# Side-chain replacements in a minibinder designed against AadR

The target was the transcriptional activatory protein AadR from Enterobacteriaceae, in a sequence that may represent a single domain. Its site was a largely helical surface, where aliphatic and aromatic side chains lay alongside several charged ones.

Target sequence: MFKVAEKDPSVAAAVIKFLCRDNGFIVEKLRRYANKHAEARIAAFLVEFYEMHLRIGRPETTLHLPFSREEIASYLDLKIETVSRSFKSLEQQNLITLHRVRTVTLNSYLGLKGFS

Starting binder sequence: SERRRRAIEKAEQIFESMLREMRERGTVSEESIKEAAREIVRELAEELSPSEARLLELIIMIYLSALAQ

In silico complex, binder last:
Amino acid sequence: MFKVAEKDPSVAAAVIKFLCRDNGFIVEKLRRYANKHAEARIAAFLVEFYEMHLRIGRPETTLHLPFSREEIASYLDLKIETVSRSFKSLEQQNLITLHRVRTVTLNSYLGLKGFS
Amino acid sequence: SERRRRAIEKAEQIFESMLREMRERGTVSEESIKEAAREIVRELAEELSPSEARLLELIIMIYLSALAQ
Repeated sequence: MFKVAEKDPSVAAAVIKFLCRDNGFIVEKLRRYANKHAEARIAAFLVEFYEMHLRIGRPETTLHLPFSREEIASYLDLKIETVSRSFKSLEQQNLITLHRVRTVTLNSYLGLKGFS
Repeated sequence: SERRRRAIEKAEQIFESMLREMRERGTVSEESIKEAAREIVRELAEELSPSEARLLELIIMIYLSALAQ
């Protein structure tokens, strides 16, 4: 349906400008994480990261996360042990493959998107 | 309000400056991305709870990091 324009990152810039100007958009983004258990929050995080890559024309399902487990825990308001368990649980369900601390393959985008 | 409008404009300027740096240099450090995200959230988060501000920071980090890769 949509792809990031190759010559111009203006689609990504437009999304961020809209995020800055529209409290409703901010609230919508925050709601993706609200009232969800830890695994669902981790799945939402991975889906958001992948979807942004799709928007800029990078459909590779192996993602290099620029976040430590400690940072992910802080951002998602989870304990670090809970983050670790959630990543492992998603892997045991074959929704992701963990290669390194910061490299993950999304085996099933639709499974992750429907998780919760 | 005028205060919020100015905050939005400054947040947009920080974001545009980071995009310009990425285009001109071809690369950008993780620390530069994190600092830009923190500054944008600082401008936008006056009415957000601490946990909401951290989530917004994560969302901005996701966008900037994807563009940097």

The binder had 69 residues and three helices. Helix 1 faced the target between Ala13 and Asn23, helix 2 made scattered contacts, and helix 3 met target residues including Leu30, Phe45, Phe67 and Tyr75. All structures and effects on binding were computed predictions rather than measurements. Each variant was made from and compared with the baseline, the best design at that point, and a replacement was carried forward only if it ranked higher.

## Ser65Tyr

The Ser65Tyr variant ranked higher than the starting design and became the baseline. Serine, late in helix 3, had touched target Pro66. Tyrosine kept that contact and also reached target Phe2, suggesting that its ring covered nonpolar surface beyond the reach of serine. Binder Met61 additionally met target Tyr75, although binder Glu30 lost its salt bridge to target Arg102.

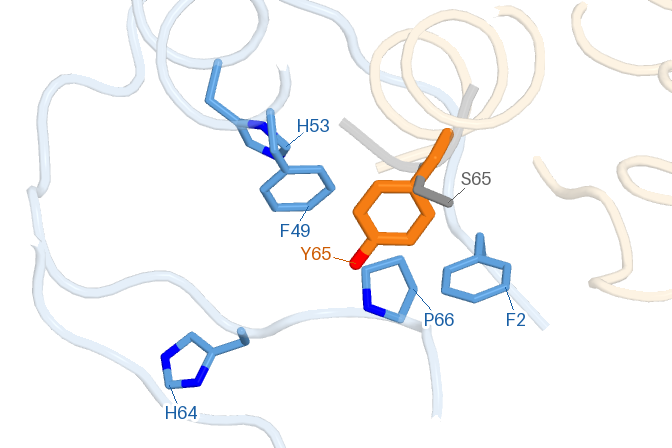
Ser65Tyr with target Phe2, Phe49, His53 and Pro66, showing the old side chain in gray, the new one in orange and target residues in blue. The close-ups each come from a single predicted structure, whose polar contacts are dashed; the description keeps to bonds found in a majority of the models.

## Leu64Ile

Leu64Ile, in helix 3, left the ranking essentially unchanged and was not retained. Leucine had rested against target Ile16, whereas isoleucine only grazed it. An equally large hydrophobic side chain appeared to be an adequate substitute despite its different branching.

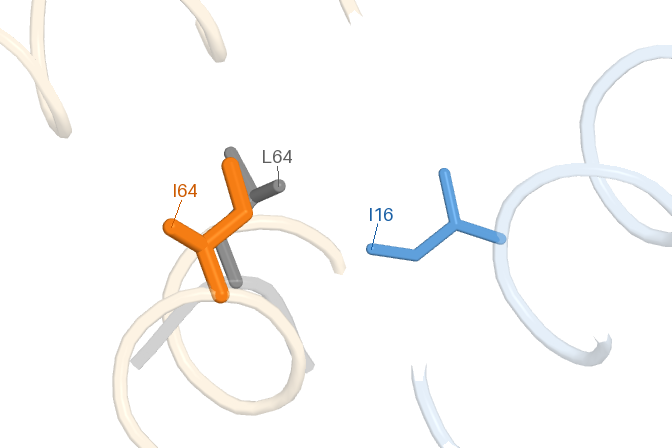
Leu64Ile beside target Ile16.

## Glu12Arg

With Glu12Arg in helix 1, the design ranked far lower. Glutamate had lain against target Cys20 and Arg21, forming a salt bridge with the latter; arginine gave up these contacts and touched target Ile16 instead. The charge reversal probably introduced repulsion, since target Lys17 and Arg21 made this patch positive.

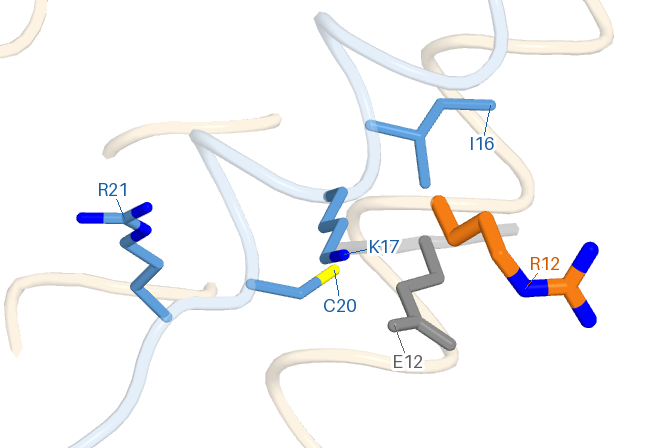
Glu12Arg with target Ile16, Lys17, Cys20 and Arg21.

## Phe15Tyr

Phe15Tyr, also in helix 1, ranked lower than the baseline. Phenylalanine had covered target Ala13, Ile16 and Lys17. Tyrosine instead met target Pro9, Ala12 and Ala13 and hydrogen-bonded to the backbone of that proline, while binder Glu12 and Glu16 lost their salt bridges. Accommodating the added hydroxyl may have drawn the helix into a less favorable position.

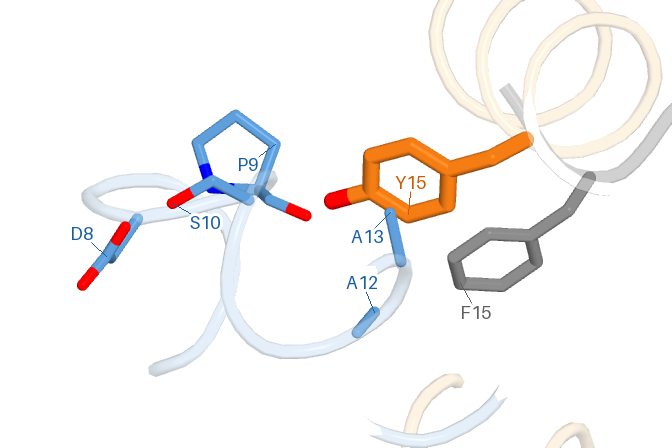
Phe15Tyr with target Pro9, Ala12 and Ala13, the old binder superimposed on the new pose.

## Leu55Tyr

A far lower ranking followed the Leu55Tyr replacement in helix 3. Leucine had fitted against target Leu30 and Tyr33; tyrosine kept the first but exchanged the second for target Ile26. Nearby, binder Leu58 lost contact with target Leu76. The ring was probably too bulky to preserve the local packing.

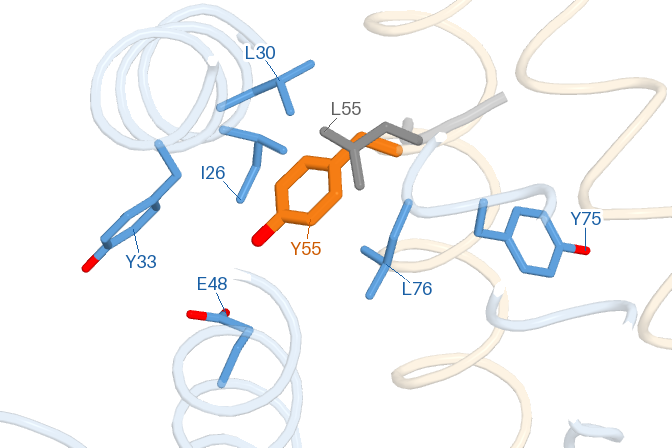
Leu55Tyr among target Ile26, Leu30, Tyr33 and Leu76.

## Ile62Met

The variant carrying Ile62Met ranked lower. From helix 3, both side chains contacted target Phe45, Glu48, Phe49, Met52 and Phe67, so a change of partners could not explain the result. Branched isoleucine may have filled this largely hydrophobic pocket more snugly than flexible methionine. The neighboring binder Tyr63 also lost its hydrogen bond to target Glu48.

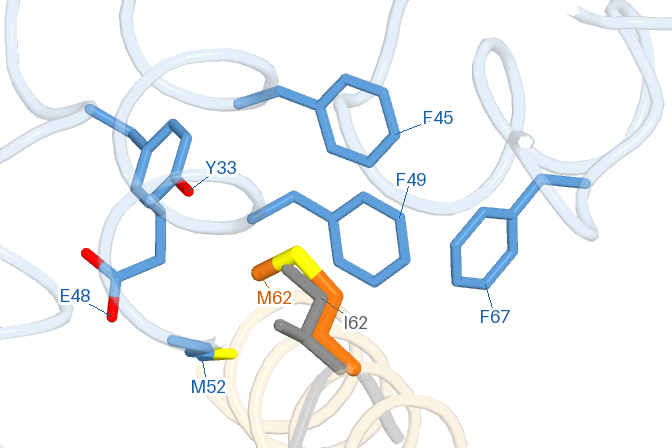
Ile62Met among target Phe45, Glu48, Phe49, Met52 and Phe67.

## Leu64Ala

Leu64Ala placed the design far below the baseline. Unlike leucine, which reached target Ile16, alanine made no persistent contact with the target. Together with the tolerated isoleucine, this suggested a need for hydrophobic bulk at position 64, perhaps as much to support the binder's own helices as to touch the target.

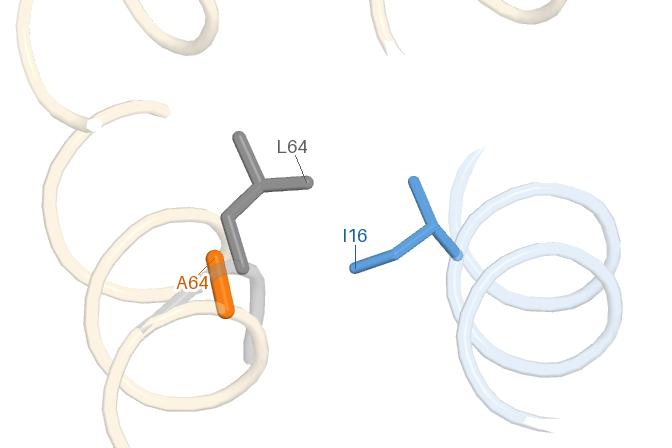
Leu64Ala beside target Ile16.

## Phe15Leu

The Phe15Leu variant ranked about level with the baseline, which was kept. Leucine preserved the contacts with target Ile16 and Lys17 but no longer reached target Ala13. An aromatic ring therefore seemed dispensable at this position.

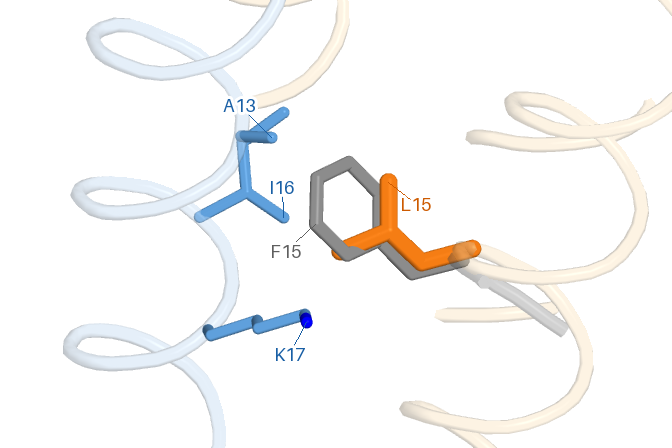
Phe15Leu with target Ala13, Ile16 and Lys17.

## Phe15Gln

Phe15Gln made no appreciable difference to the ranking, and phenylalanine stayed. Glutamine retained only the contact with target Ala13, while binder Arg4 gained contacts that may have compensated, including a hydrogen bond to the backbone of target Cys20. Binder Glu12 and Glu16 lost their salt bridges, as they had with Phe15Tyr, so those losses alone could not explain why tyrosine ranked lower.

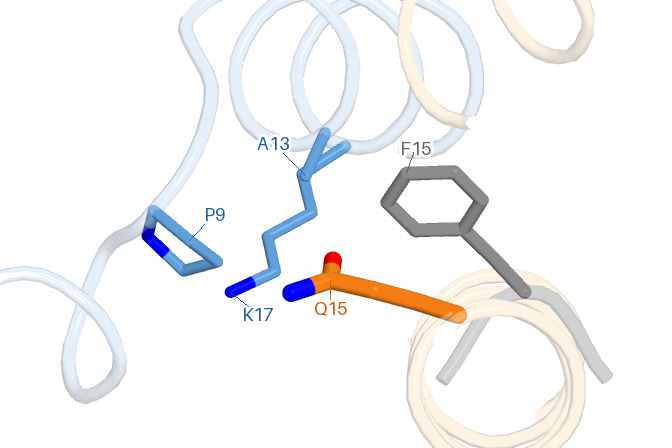
Phe15Gln with target Pro9, Ala13 and Lys17, the old binder superimposed on the new pose.

## Ile8Leu

Introducing Ile8Leu into helix 1 lowered the ranking. Both isomers touched target Cys20 and Arg21, leaving no obvious local cause. Elsewhere, binder Glu12 ceased to lie against target Arg21 and binder Gln69 lost a hydrogen bond to target Arg58, possibly because the altered branching subtly changed the fit.

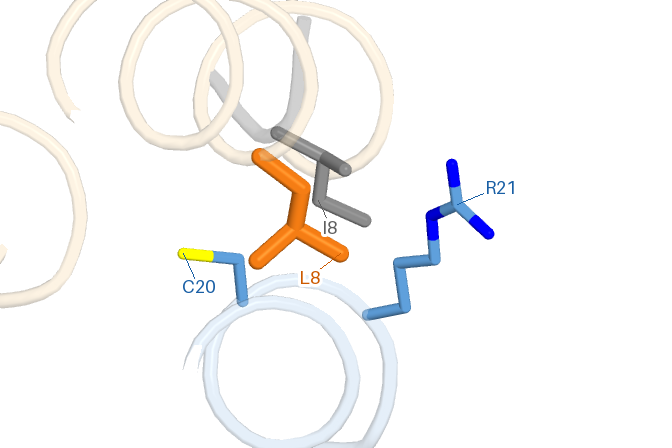
Ile8Leu beside target Cys20 and Arg21.

## Glu52Tyr

Glu52Tyr, near the start of helix 3, ranked lower than the baseline. Tyrosine contacted target Leu30 just as glutamate had, and binder Leu56 lost its contact with target Ile26. The larger side chain found no new partner and may have disturbed the adjacent packing.

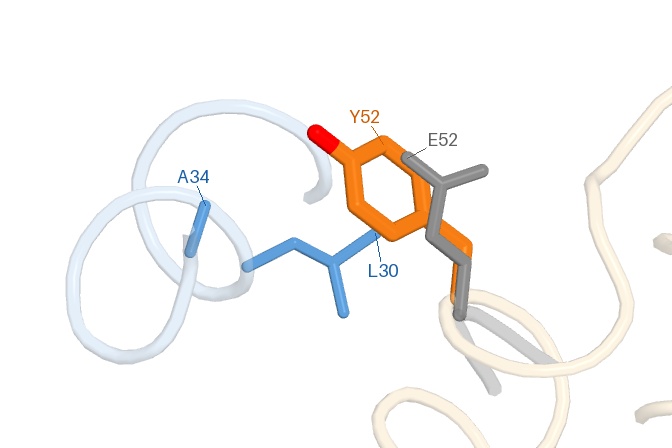
Glu52Tyr with target Leu30 and Ala34.

## Leu55Phe

The Leu55Phe variant ranked far lower. Phenylalanine kept the leucine's contacts with target Leu30 and Tyr33 and added target Ile26 and Lys29, but helix 1 lost some packing against target Lys17 and Arg21. Because both aromatic replacements at position 55 were costly, ring size or shape was a likelier cause than the tyrosine hydroxyl. Touching more residues did not amount to a better predicted fit.

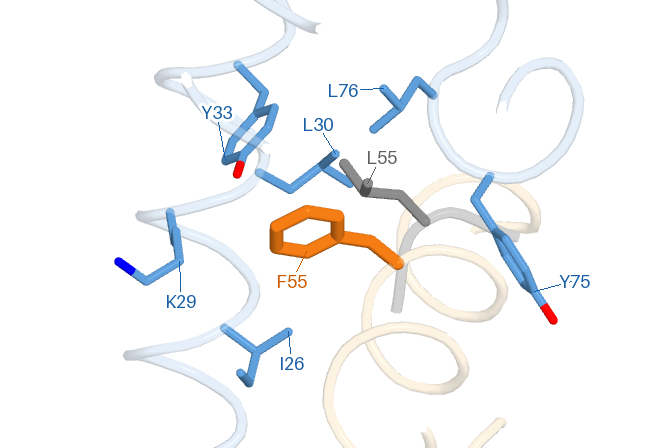
Leu55Phe among target Ile26, Lys29, Leu30 and Tyr33.

## Leu44Met

Leu44Met, in helix 2, sent the design far down the ranking. Methionine touched target Cys20 as leucine had, yet the binder shifted on the target, and binder Phe15 separated from target Ala13 and Lys17. The shape of leucine may have helped to position the helices, a role that its modest direct contact would not reveal.

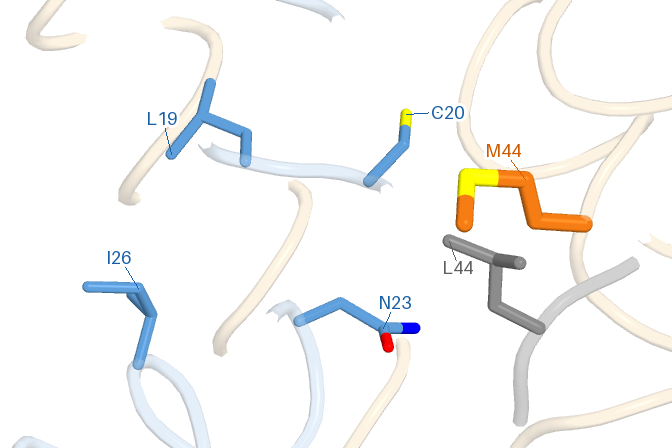
Leu44Met with target Leu19, Cys20, Asn23 and Ile26.

## Glu16Met

With Glu16Met in helix 1, the variant ranked lower. A salt bridge to target Lys17 gave way to a nonpolar contact with target Ala13. The binder also moved, and its Tyr63 lost contact with target Ile16. Removing a negative charge beside this basic patch plausibly cost more than the new contact returned.

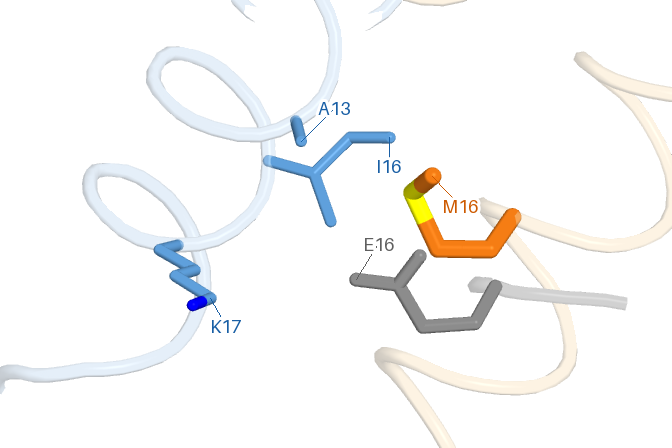
Glu16Met with target Ala13, Ile16 and Lys17.

## Leu19Glu

The binder replacement Leu19Glu ranked higher and joined Ser65Tyr in the baseline. Leucine, in helix 1, had only brushed target Ala13, and glutamate had no stable target partner, so direct contacts did not explain the gain. Elsewhere, binder Glu12 switched its salt bridge from target Arg21 to Lys17, and binder Arg4 and Ala7 met target Arg21 and Cys20, respectively. The added negative charge may have favored this arrangement along the basic target helix.

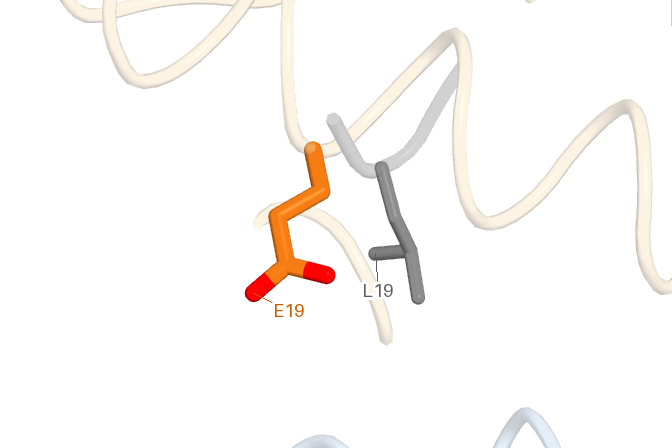
Leu19Glu with the old binder superimposed on the new pose and no target residue near enough to draw.

## Glu52Gln

Glu52Gln raised the ranking and was carried forward with Ser65Tyr and Leu19Glu. Glutamine kept the contact with target Leu30, and distant binder Arg4 gained a hydrogen bond to the backbone of target Arg21. A neutral side chain of similar size may have suited the nonpolar leucine better than a carboxylate. Removing the charge was apparently insufficient by itself, since the bulkier tyrosine had ranked lower in an earlier baseline.

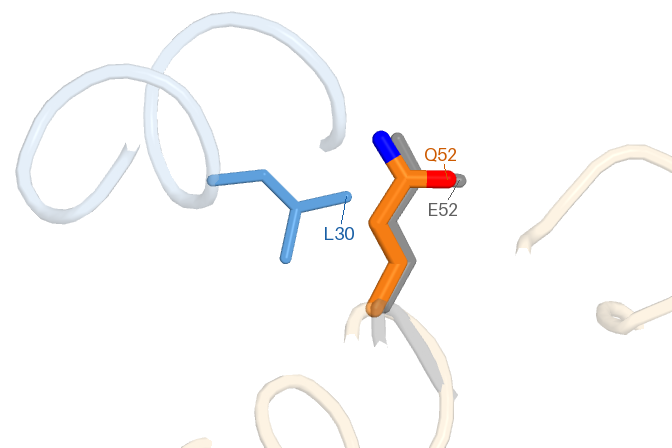
Glu52Gln beside target Leu30.

## Lys10Arg

Lys10Arg, in helix 1, ranked far lower and was discarded. Neither side chain made lasting contact with the target. Binder Arg4 lost its hydrogen bond to the backbone of target Arg21, but binder Glu57 gained one to target Tyr75. These mixed changes did not account for so large a fall from a replacement that conserved charge.

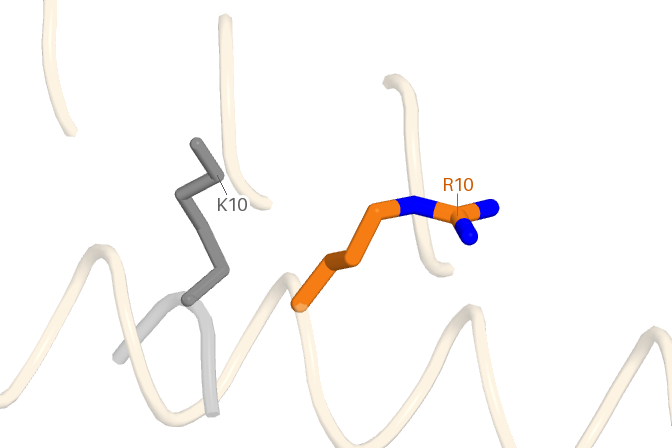
Lys10Arg, with no target residue near enough to draw.

## The resulting design and what the predictions favored

The best design was Leu19Glu + Glu52Gln + Ser65Tyr. It ranked far higher than the starting binder, and its interface was predicted with confidence.

Final binder sequence: SERRRRAIEKAEQIFESMEREMRERGTVSEESIKEAAREIVRELAEELSPSQARLLELIIMIYLYALAQ

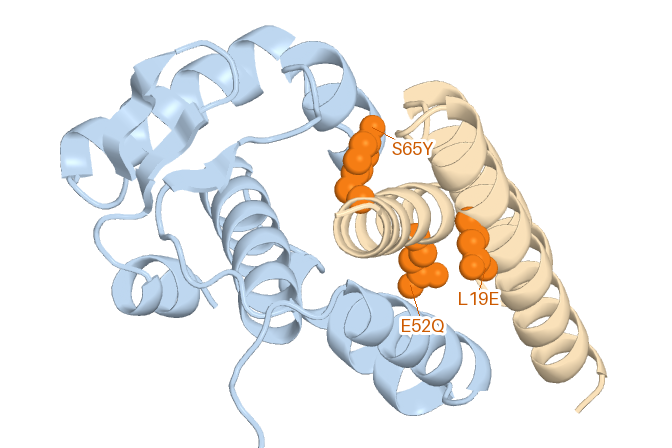
The final complex, with the target in pale blue, the binder in pale orange and side chains that differ from the start as orange spheres.

Helix 3 carried most of the modelled interface. Binder Leu58, Met61 and Ile62 covered the aromatic patch formed by target Phe45, Phe49, Phe67 and Tyr75, while binder Tyr63 hydrogen-bonded to target Lys29 and Glu48. Of these binder positions, only 62 was varied, and isoleucine was preferred to methionine. Around them, the predictions favored leucine at 55, a large aliphatic residue at 64, neutral glutamine at 52 and tyrosine at 65, which finally lay against target Pro66 and Phe67.

On helix 1, the predictions favored glutamate at 12, 16 and 19, consistent with attraction to target Lys17 and Arg21, although of these only binder Glu12 formed a salt bridge in the final complex. Position 15 accepted phenylalanine, leucine or glutamine. The predictions disfavored tyrosine at 15 or 52, aromatic rings at 55, a positive charge at 12 and truncation at 64. They also favored keeping binder Ile8, Lys10 and Leu44, where even chemically conservative replacements ranked lower or far lower.